The target is the ribosome assembly RNA-binding protein YhbY, from Pseudomonadota: MDMNTKQIKHLKSLGHKLNPIVTVGQHGMKESINNELEIALDYHQLVKLKVSVGDRDARDALVQQIVETHKVLLVQRVGNIALLYRKNKNKPSVFEVSV

The starting binder is a nanobody of 126 residues: EVQLVESGGGVVQPGGSLRLSCAASGFIFRKTVLYWYRQAAGIERELIASILFDGYIWYVDSVKGRFTISRDNSENTMYLQMNSLRAEDTGLYYCAKSKRTRLGDVVSYRRLKKVWGQGTLVTVSS

Computed backbone of the complex, before any changes:
């Protein structure tokens, strides 16, 4: 399931309008936050995550773990923000949802 | 040179226990997220556990409550304690890290390349 350049650009455009709905604060990842992220991905498919842990190495390691464990596409990374995408076959495509 | 060397596999009866080790070298261990994967015959490698630099731990549901991942940053070694083993736990167990230390833009979990150990065989049979 590889996304082409057009699809990636579209996801970034949709993501620009989103607010972060999941935050990993200074105390790091916790099971409750991890579960919240899973639920958000299933429901919204495109989710903006704010990561306010440690230094850049800490933030990169955390996002890497999220990409691996939640099986997501990292669409964009800007500062403390990660835009994540995972298709849910039981939901309408984000490409078919109105502006 | 990055190296990951698994050990501790063997043959056990159902309900038994094993402790796997992953000795690591060639990278900054304490700053690296680490993974255990397993592979049963005819199946793709399955991520089963992960441990973050700060000790946050993730498990796949099928091993949760039975397996315990840990790390010793002073010995550059990760562990997997496996209790209450079942026949379906049979397979090759690999430790892994991502090849990349920095995430750039647009990264799919399917395209993350890993550094793998050679694997250690766990056989659970009566």
């Amino acid at each position: 399931m590889d996304m082409n350049t057009k699809q990636i650009k579209h996801l970034k455009s949709l993501g620009h309008k989103l607010n972060p709905i999941v935050t990993v604060g200074q105390h790091g990842m916790k099971e409750s936050i991890n579960n919240e992220l899973e639920i958000a991905l299933d429901y919204h498919q495109l989710v903006k995550l704010k990561v306010s842990v440690g230094d850049r190495d800490a933030r990169d390691a955390l996002v890497q773990q999220i990409v691996e464990t939640h099986k997501v596409l990292l669409v964009q990374r800007v500062g403390n923000i990660a835009l994540l995408y995972r298709k849910n076959k039981n939901k309408p495509s984000v490409f078919e949802v109105s502006v | 040179e990055v190296q990951l060397v698994e050990s501790g596999g063997g043959v056990v009866q159902p309900g038994g226990s094993l402790r796997l080790s992953c000795a690591a070298s060639g990278f900054i261990f304490r700053k690296t997220v680490l993974y255990w994967y397993r592979q049963a015959a005819g199946i793709e490698r399955e991520l089963i556990a992960s441990i973050l630099f700060d000790g946050y731990i993730w498990y796949v549901d099928s091993v949760k409550g039975r397996f315990t991942i840990s790390r010793d940053n002073s010995e550059n070694t990760m562990y997997l304690q496996m209790n209450s083993l079942r026949a379906e736990d049979t397979g090759l167990y690999y430790c892994a890290k991502s090849k990349r230390t920095r995430l750039g833009d647009v990264v799919s979990y399917r395209r993350l390349k890993k550094v793998w150990g050679q694997g250690t065989l766990v056989t659970v049979s009566s």

The site centres on a YhbY helix that includes Arg56 through Thr69, along with the neighbouring strand around Leu74. The nanobody meets the helix with all three of its binding loops (CDR1, CDR2 and CDR3) and part of its framework. CDR2 also reaches the target loop at Met29 and Lys30, while CDR3 runs alongside the strand. Residues are numbered sequentially along each chain, without an antibody numbering scheme.

Every structure and binding outcome here is computed, and none is measured. Each round is compared with the baseline, the best design up to that point.

In the first round, Tyr56Gln + Lys114Tyr gives a nanobody predicted to bind more loosely. In CDR2, Tyr56 lies against target Met29, Lys30, Asn34 and Gln65, whereas glutamine touches Gly28 and hydrogen-bonds to the Met29 backbone. In CDR3, Tyr114 replaces a salt bridge to target Glu68 with a neutral hydrogen bond. Losing the charge pair may matter, but the two effects cannot be separated, and the pair is dropped.

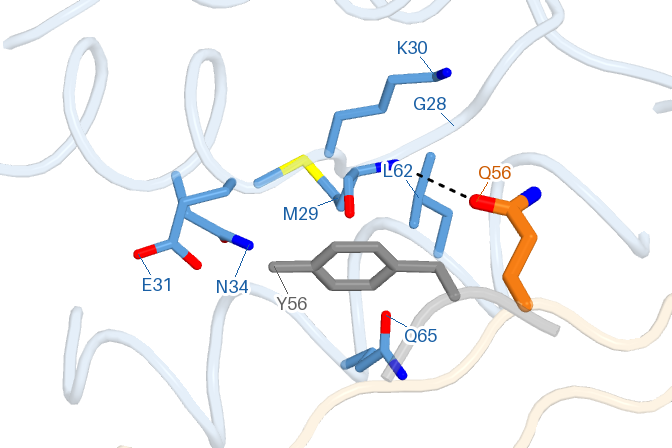
Tyr56Gln, with the old side chain in gray, the new one in orange, and target residues including Met29, Lys30 and Gln65 in blue. In every panel, a dashed line is a polar contact in that particular model; a bond that most other predictions lack is treated as absent in the text.

If Leu52Ser is applied, binding is expected to stay about flat. This CDR2 leucine rests on target Ala61, Leu62 and Gln65, while serine only grazes Gln65. New contacts elsewhere, including a salt bridge from binder Asp105 to target Lys12, may offset the lost packing. The baseline keeps its leucine.

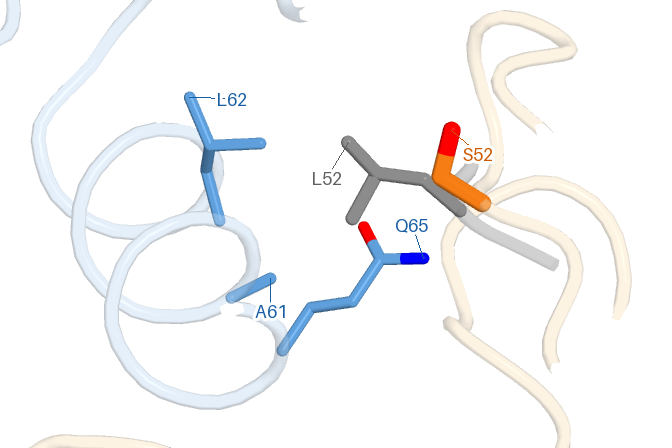
Leu52Ser beside target Ala61, Leu62 and Gln65.

On this prediction, Leu103His would make binding little different. Leu103, in CDR3, sits against target Val63, Gln64 and Leu74, and the more polar histidine leaves that patch to brush target Arg56. A close approach between two positive charges, binder Arg102 and target Arg56, also disappears, which may compensate. Histidine is not adopted.

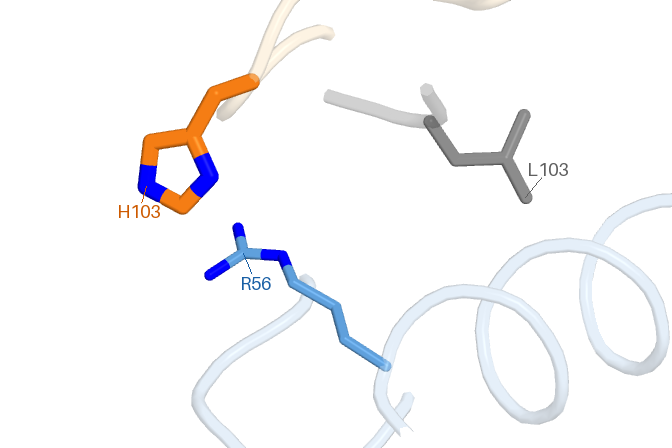
Leu103His near target Arg56, with the old binder laid onto the new pose.

The computed verdict on Ser50Gln is reduced binding. The small CDR2 serine hydrogen-bonds to target Gln65, while the longer glutamine bonds to Glu68 instead. Binder Tyr35 gains a bond to Glu68 too, but framework residues Tyr37 and Leu47 lose their contacts with it. That rearrangement may be a poor trade when nothing else makes up for it, and Ser50 stays.

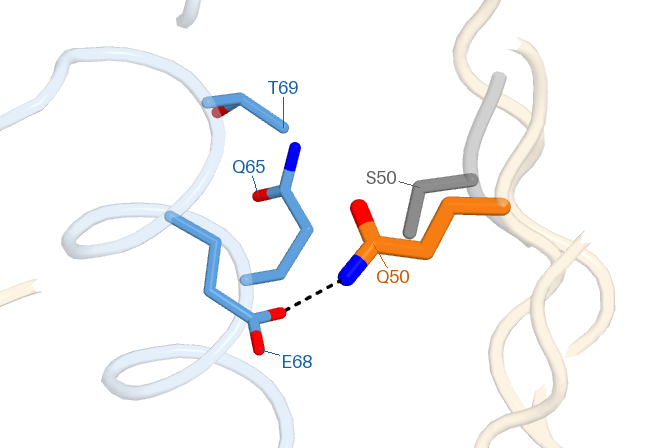
Ser50Gln with target Gln65, Glu68 and Thr69.

With Val106Thr, the nanobody is predicted to bind much like the baseline. Threonine has nearly the shape of valine and preserves this CDR3 position's contacts with target Ile8 and Leu73. It adds a hydrogen bond to the target Val75 backbone, which perhaps only repays the cost of taking a polar group out of water. Valine is retained.

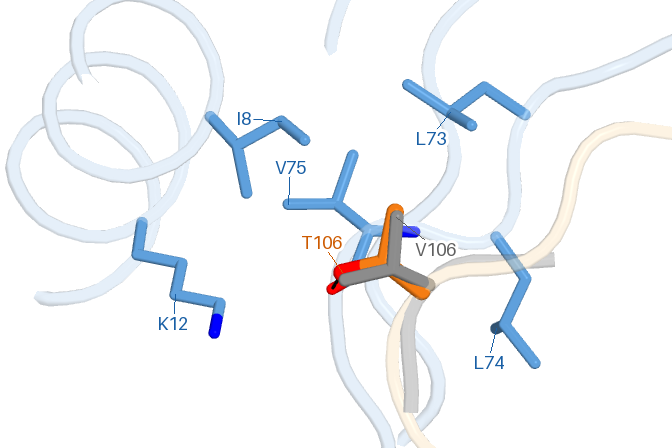
Val106Thr among target Ile8, Leu73 and Val75.

Apply Val33His + Phe53Trp, and modelled binding goes down. In CDR1, residue 33 shifts from target Gln64 and Gln65 to Ala61. In CDR2, tryptophan keeps the phenylalanine's contact with target Ala58 but loses Ala61. Both replacements are larger and may fit the helix less well, though neither can be blamed alone. Both are discarded.

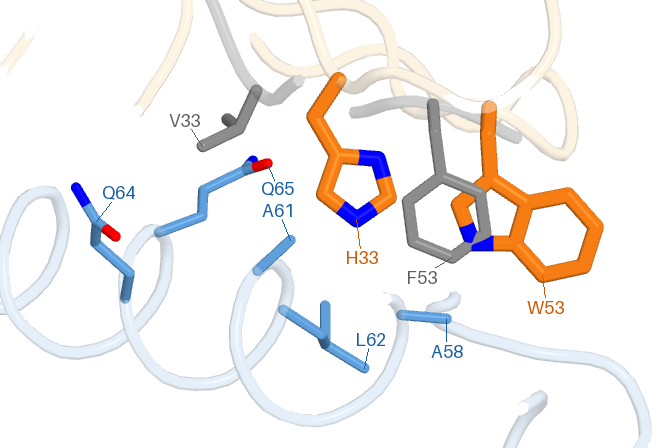
Val33His + Phe53Trp along target Ala58, Ala61, Gln64 and Gln65.

Tyr35Glu + Trp58Asn would make binding weaker, according to the prediction. Tyr35 in CDR1 hydrogen-bonds to target Gln64 and leans on Glu68. Glutamate gives up both and puts a negative charge beside Glu68. In CDR2, Asn58 still touches target Thr69 and adds a hydrogen bond to it. Repulsion is a plausible cause, although it is not tested separately, and the baseline stands.

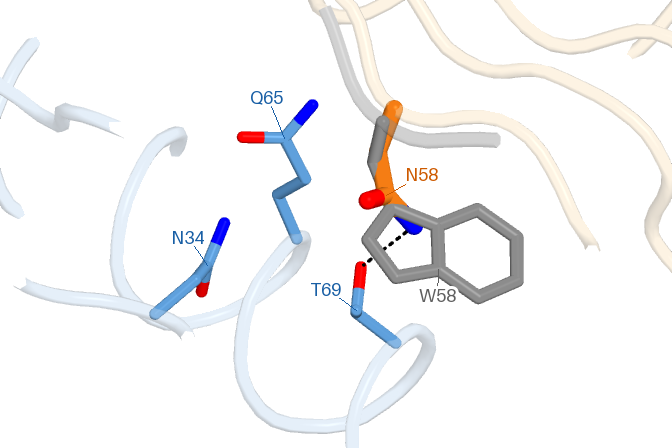
Trp58Asn with target Asn34, Gln65 and Thr69.

For Asp105Asn + Arg110Lys, the verdict is essentially unchanged predicted binding. Neither CDR3 residue has a firm contact in the baseline. Asn105 only skims the target strand from Leu74 to Arg77, and Lys110, like the arginine, hardly reaches target Met1. With little gained or lost, the pair is left behind.

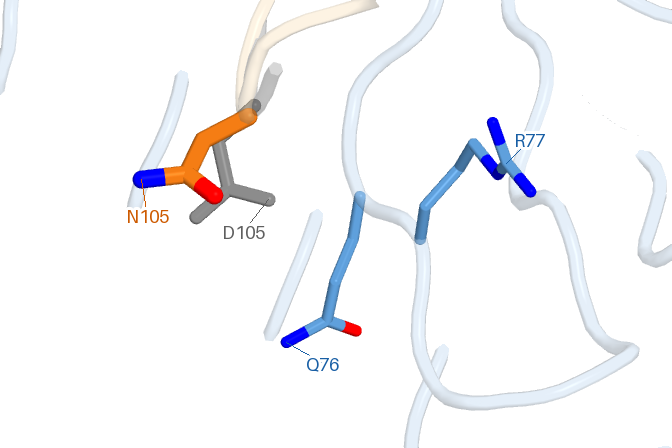
Asp105Asn beside target Gln76 and Arg77.

The nanobody with Ser50Ile + Ser98Arg is expected to bind about as tightly as the baseline. Isoleucine cannot make the serine's hydrogen bond to target Gln65, and binder Tyr37 and Leu47 again lose hold of target Glu68. This time, however, Arg98 in CDR3 forms a salt bridge to Glu68 and bonds to the target Ala61 backbone. Gains and losses may cancel, and neither substitution is kept.

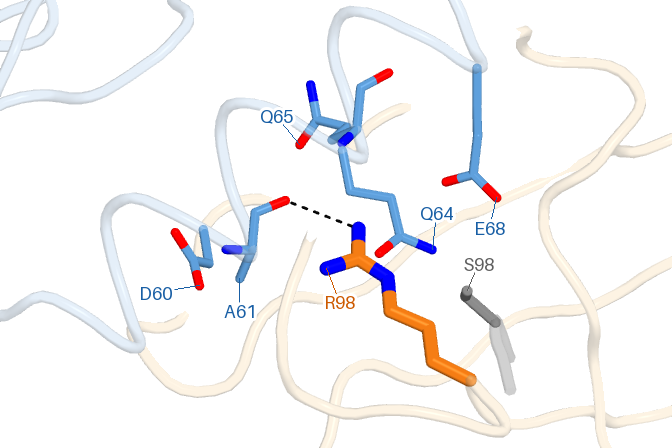
Ser98Arg with target Ala61, Gln64 and Glu68.

If Arg111Asn is applied, predicted binding goes up. The CDR3 arginine forms a salt bridge with target Asp2, while asparagine has no lasting contact, so the local change does not explain the gain. Further along the loop, binder Asp105 now pairs with target Lys12, touches Gln76 and bonds to the Arg77 backbone, suggesting that CDR3 settles differently. This design becomes the baseline.

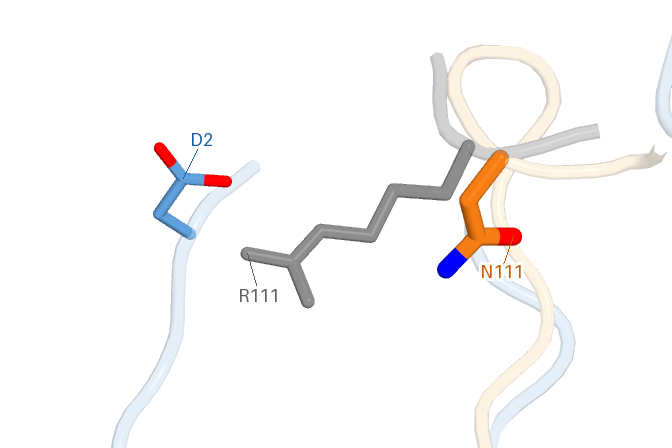
Arg111Asn and target Asp2.

As modelled, Leu103Ile would make little difference to binding. In the new baseline, Leu103 covers target Asp60, Val63, Gln64 and Leu74. Isoleucine, equally large and nonpolar, covers the same residues. Backbone hydrogen bonds shift around it with no clear net benefit, so the baseline is unchanged.

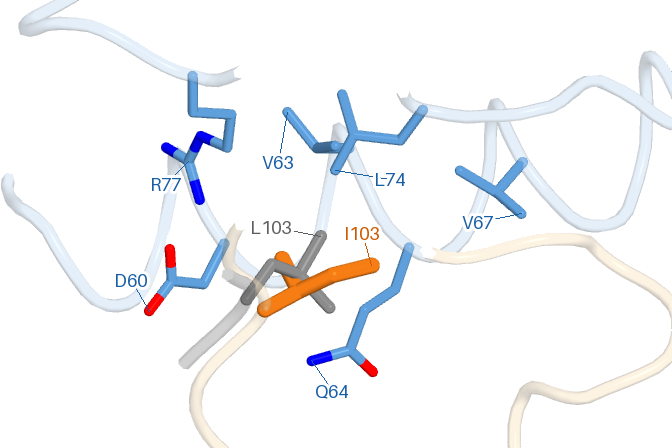
Leu103Ile against target Asp60, Val63, Gln64 and Leu74.

The predicted verdict on Ser98Pro + Leu103Ile is improved binding. Proline gives up the serine's hydrogen bond to target Gln64 but stays against it, and the backbone of binder Thr101 bonds to Gln64. Ile103 occupies the same patch as leucine. Since Leu103Ile alone is neutral and also brings the Thr101 bond, proline appears to make the difference, perhaps because its ring restrains the base of CDR3. Both substitutions join the baseline.

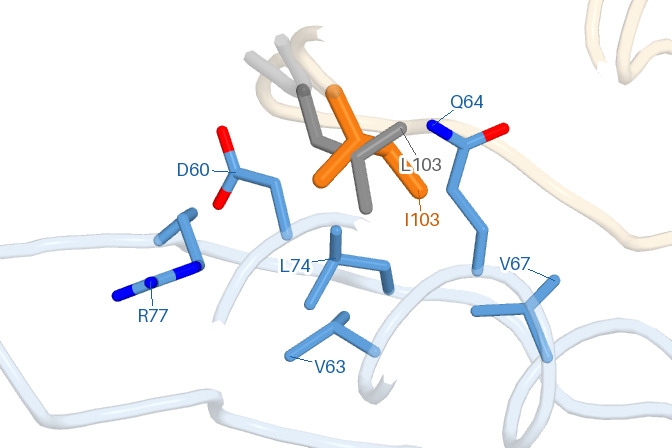
Leu103Ile with target Val63, Gln64, Val67 and Leu74.

Carrying Ser108Thr, the nanobody is modelled as binding much as the baseline does. Either CDR3 side chain rests on target Leu73, so the extra methyl group finds no new partner. Binder Asp105 loses its salt bridge to target Lys12, and binder Tyr109 its backbone bond to target Val72, without evident cost. Serine stays.

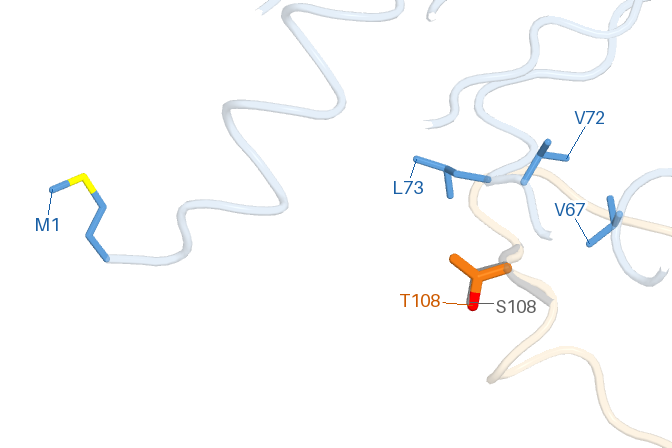
Ser108Thr near target Met1, Val72 and Leu73.

With Tyr35Phe + Asp54Ser applied, computed binding stays roughly level. Phenylalanine preserves the ring against target Glu68 and also touches Gln65, suggesting that the tyrosine hydroxyl is dispensable in this baseline. In CDR2, Asp54 only brushes target Gly28, and serine makes no persistent contact. The pair is not carried forward.

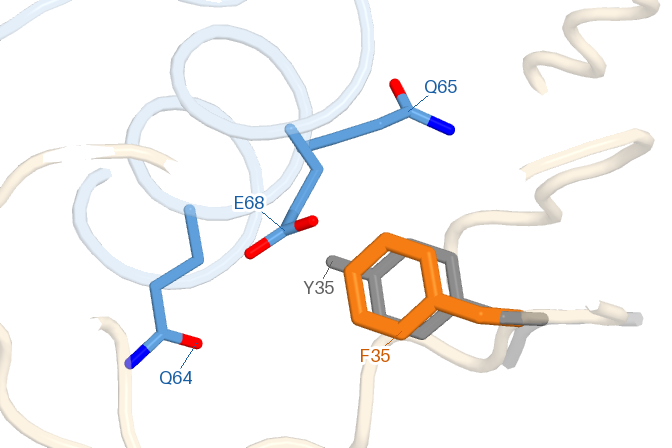
Tyr35Phe beside target Gln64, Gln65 and Glu68.

On this prediction, Tyr56Arg would make binding far weaker. The tyrosine's packing against target Met29, Lys30 and Gln65 is lost as arginine reaches the backbone of Gly25 and Gln26 and lies against Leu62. Over in CDR3, binder Asp105 loses target Lys12 and Gln76. A long, charged side chain may be hard to accommodate here without disturbing the wider interface. The substitution is rejected.

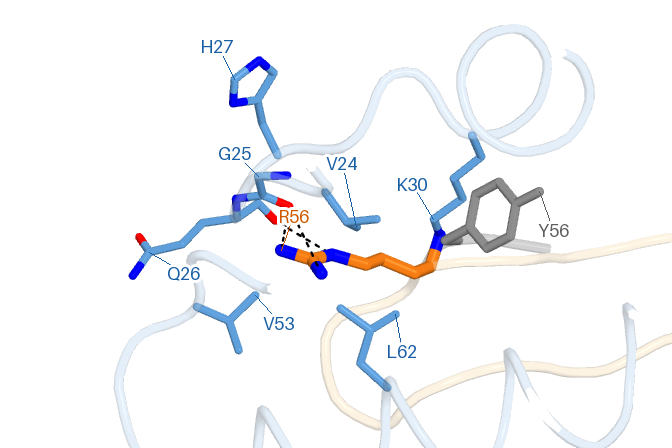
Tyr56Arg among target Gly25, Gln26, Lys30 and Leu62.

For Gly104Pro, the modelled verdict is improved binding. Both residues make only glancing contact with target Leu74, so the benefit may come from replacing flexible glycine with a residue that stiffens CDR3. Binder Arg102 gains packing on target Asp57 and a salt bridge to Asp60, and binder Val107 regains its packing on Leu74. Binder Asp105 loses the contacts it gained with Arg111Asn, so those seem dispensable. Pro104 enters the baseline.

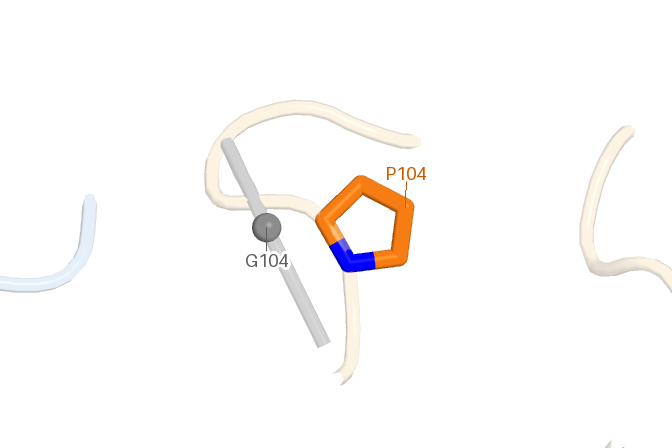
Gly104Pro, with no target residue close enough to be drawn.

With Tyr56Ser, the nanobody is predicted to hold the target about as well as the baseline. Serine gives up the packing on target Lys30 and Gln65, but still touches Met29 and hydrogen-bonds to its backbone. The ring therefore looks optional, and the arginine result more likely reflects what arginine introduces. The baseline retains tyrosine.

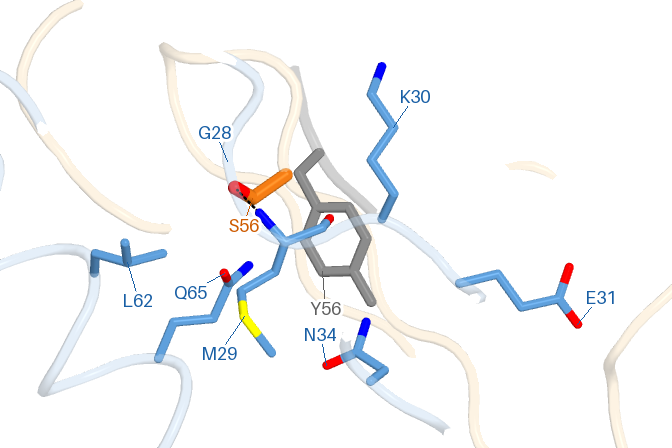
Tyr56Ser near target Met29, Lys30 and Gln65.

If Ser108Tyr is applied, binding is expected to remain about flat. Serine now only skims the target, while tyrosine lies against Met1, Val72 and Leu73. Its binder neighbour Tyr109 loses its own packing on Val72, so the ring may largely exchange one contact for another. It is not kept.

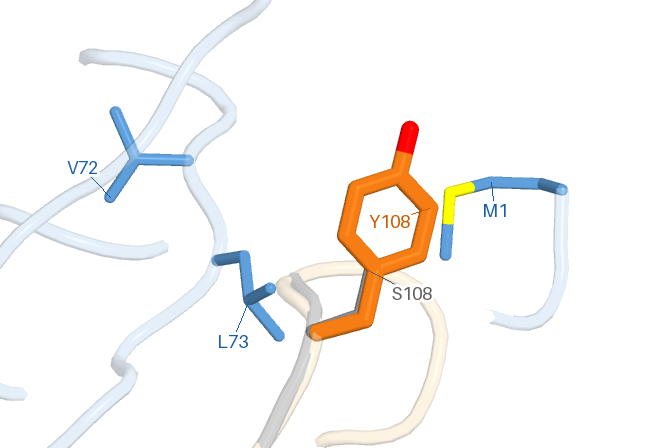
Ser108Tyr with target Met1, Val72 and Leu73.

Ile103Phe would make predicted binding much weaker. Phenylalanine touches the same target patch as isoleucine and extends to Val67, but neighbouring binder Arg102 loses its salt bridges to target Asp57 and Asp60. Histidine, which is tolerated in the starting design, leaves the patch. The trouble may thus be a bulky ring lodging there and displacing the loop. Isoleucine stays.

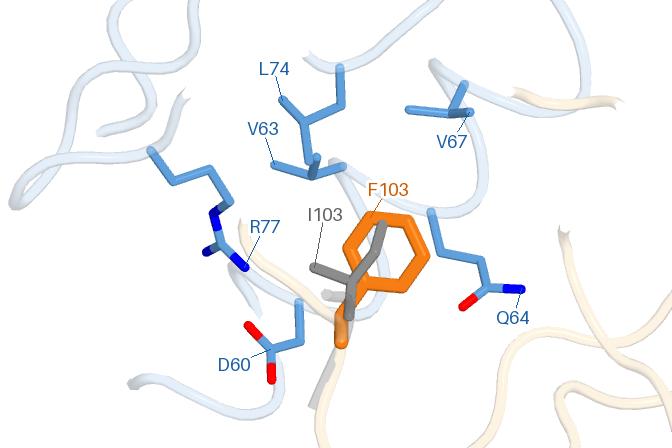
Ile103Phe against target Asp60, Val63, Val67 and Leu74.

The best design of the series carries Ser98Pro + Leu103Ile + Gly104Pro + Arg111Asn. It is predicted to bind far better than the start, and its interface is modelled with confidence.

Its sequence is: EVQLVESGGGVVQPGGSLRLSCAASGFIFRKTVLYWYRQAAGIERELIASILFDGYIWYVDSVKGRFTISRDNSENTMYLQMNSLRAEDTGLYYCAKPKRTRIPDVVSYRNLKKVWGQGTLVTVSS

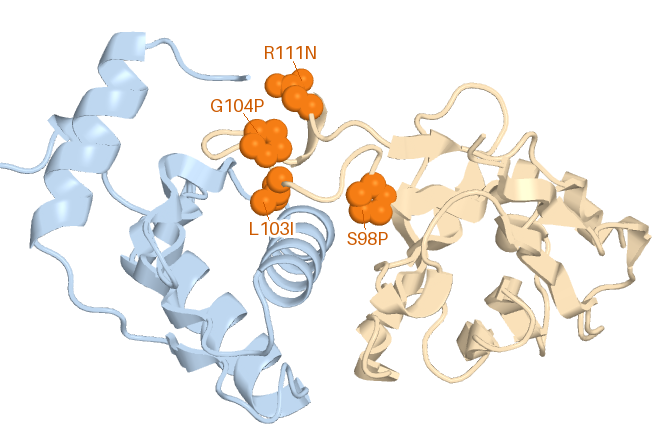
The whole final complex, with YhbY in pale blue, the nanobody in pale orange and the side chains that differ from the start as orange spheres.

Against YhbY, the predictions favor a binder that covers the helix with nonpolar and aromatic side chains and meets its acidic residues with positive charges. Binder Arg102 pairs with target Asp57 and Asp60, while target Glu68 receives a salt bridge from Lys114, a hydrogen bond from Tyr37 and a ring at position 35. Between them, binder Val33, Ser50 and Phe53 suit the helix at their present sizes. Position 103 is well served by leucine or isoleucine against target Val63 and Leu74, and binder Val107 and Tyr109 pair backbone to backbone with target Leu74 and Val72.

The predictions also favor proline at binder positions 98 and 104 and asparagine at 111, apparently for their effect on the shape of CDR3. Extra contacts at 106 or 108 bring no clear gain. The choices most strongly disfavored are arginine at binder position 56 and phenylalanine at 103, followed by glutamine at 50. With less certainty, because they come from paired substitutions, the predictions also argue against enlarging binder residues 33 and 53 together, removing the positive charge at 114, or placing a negative charge beside target Glu68.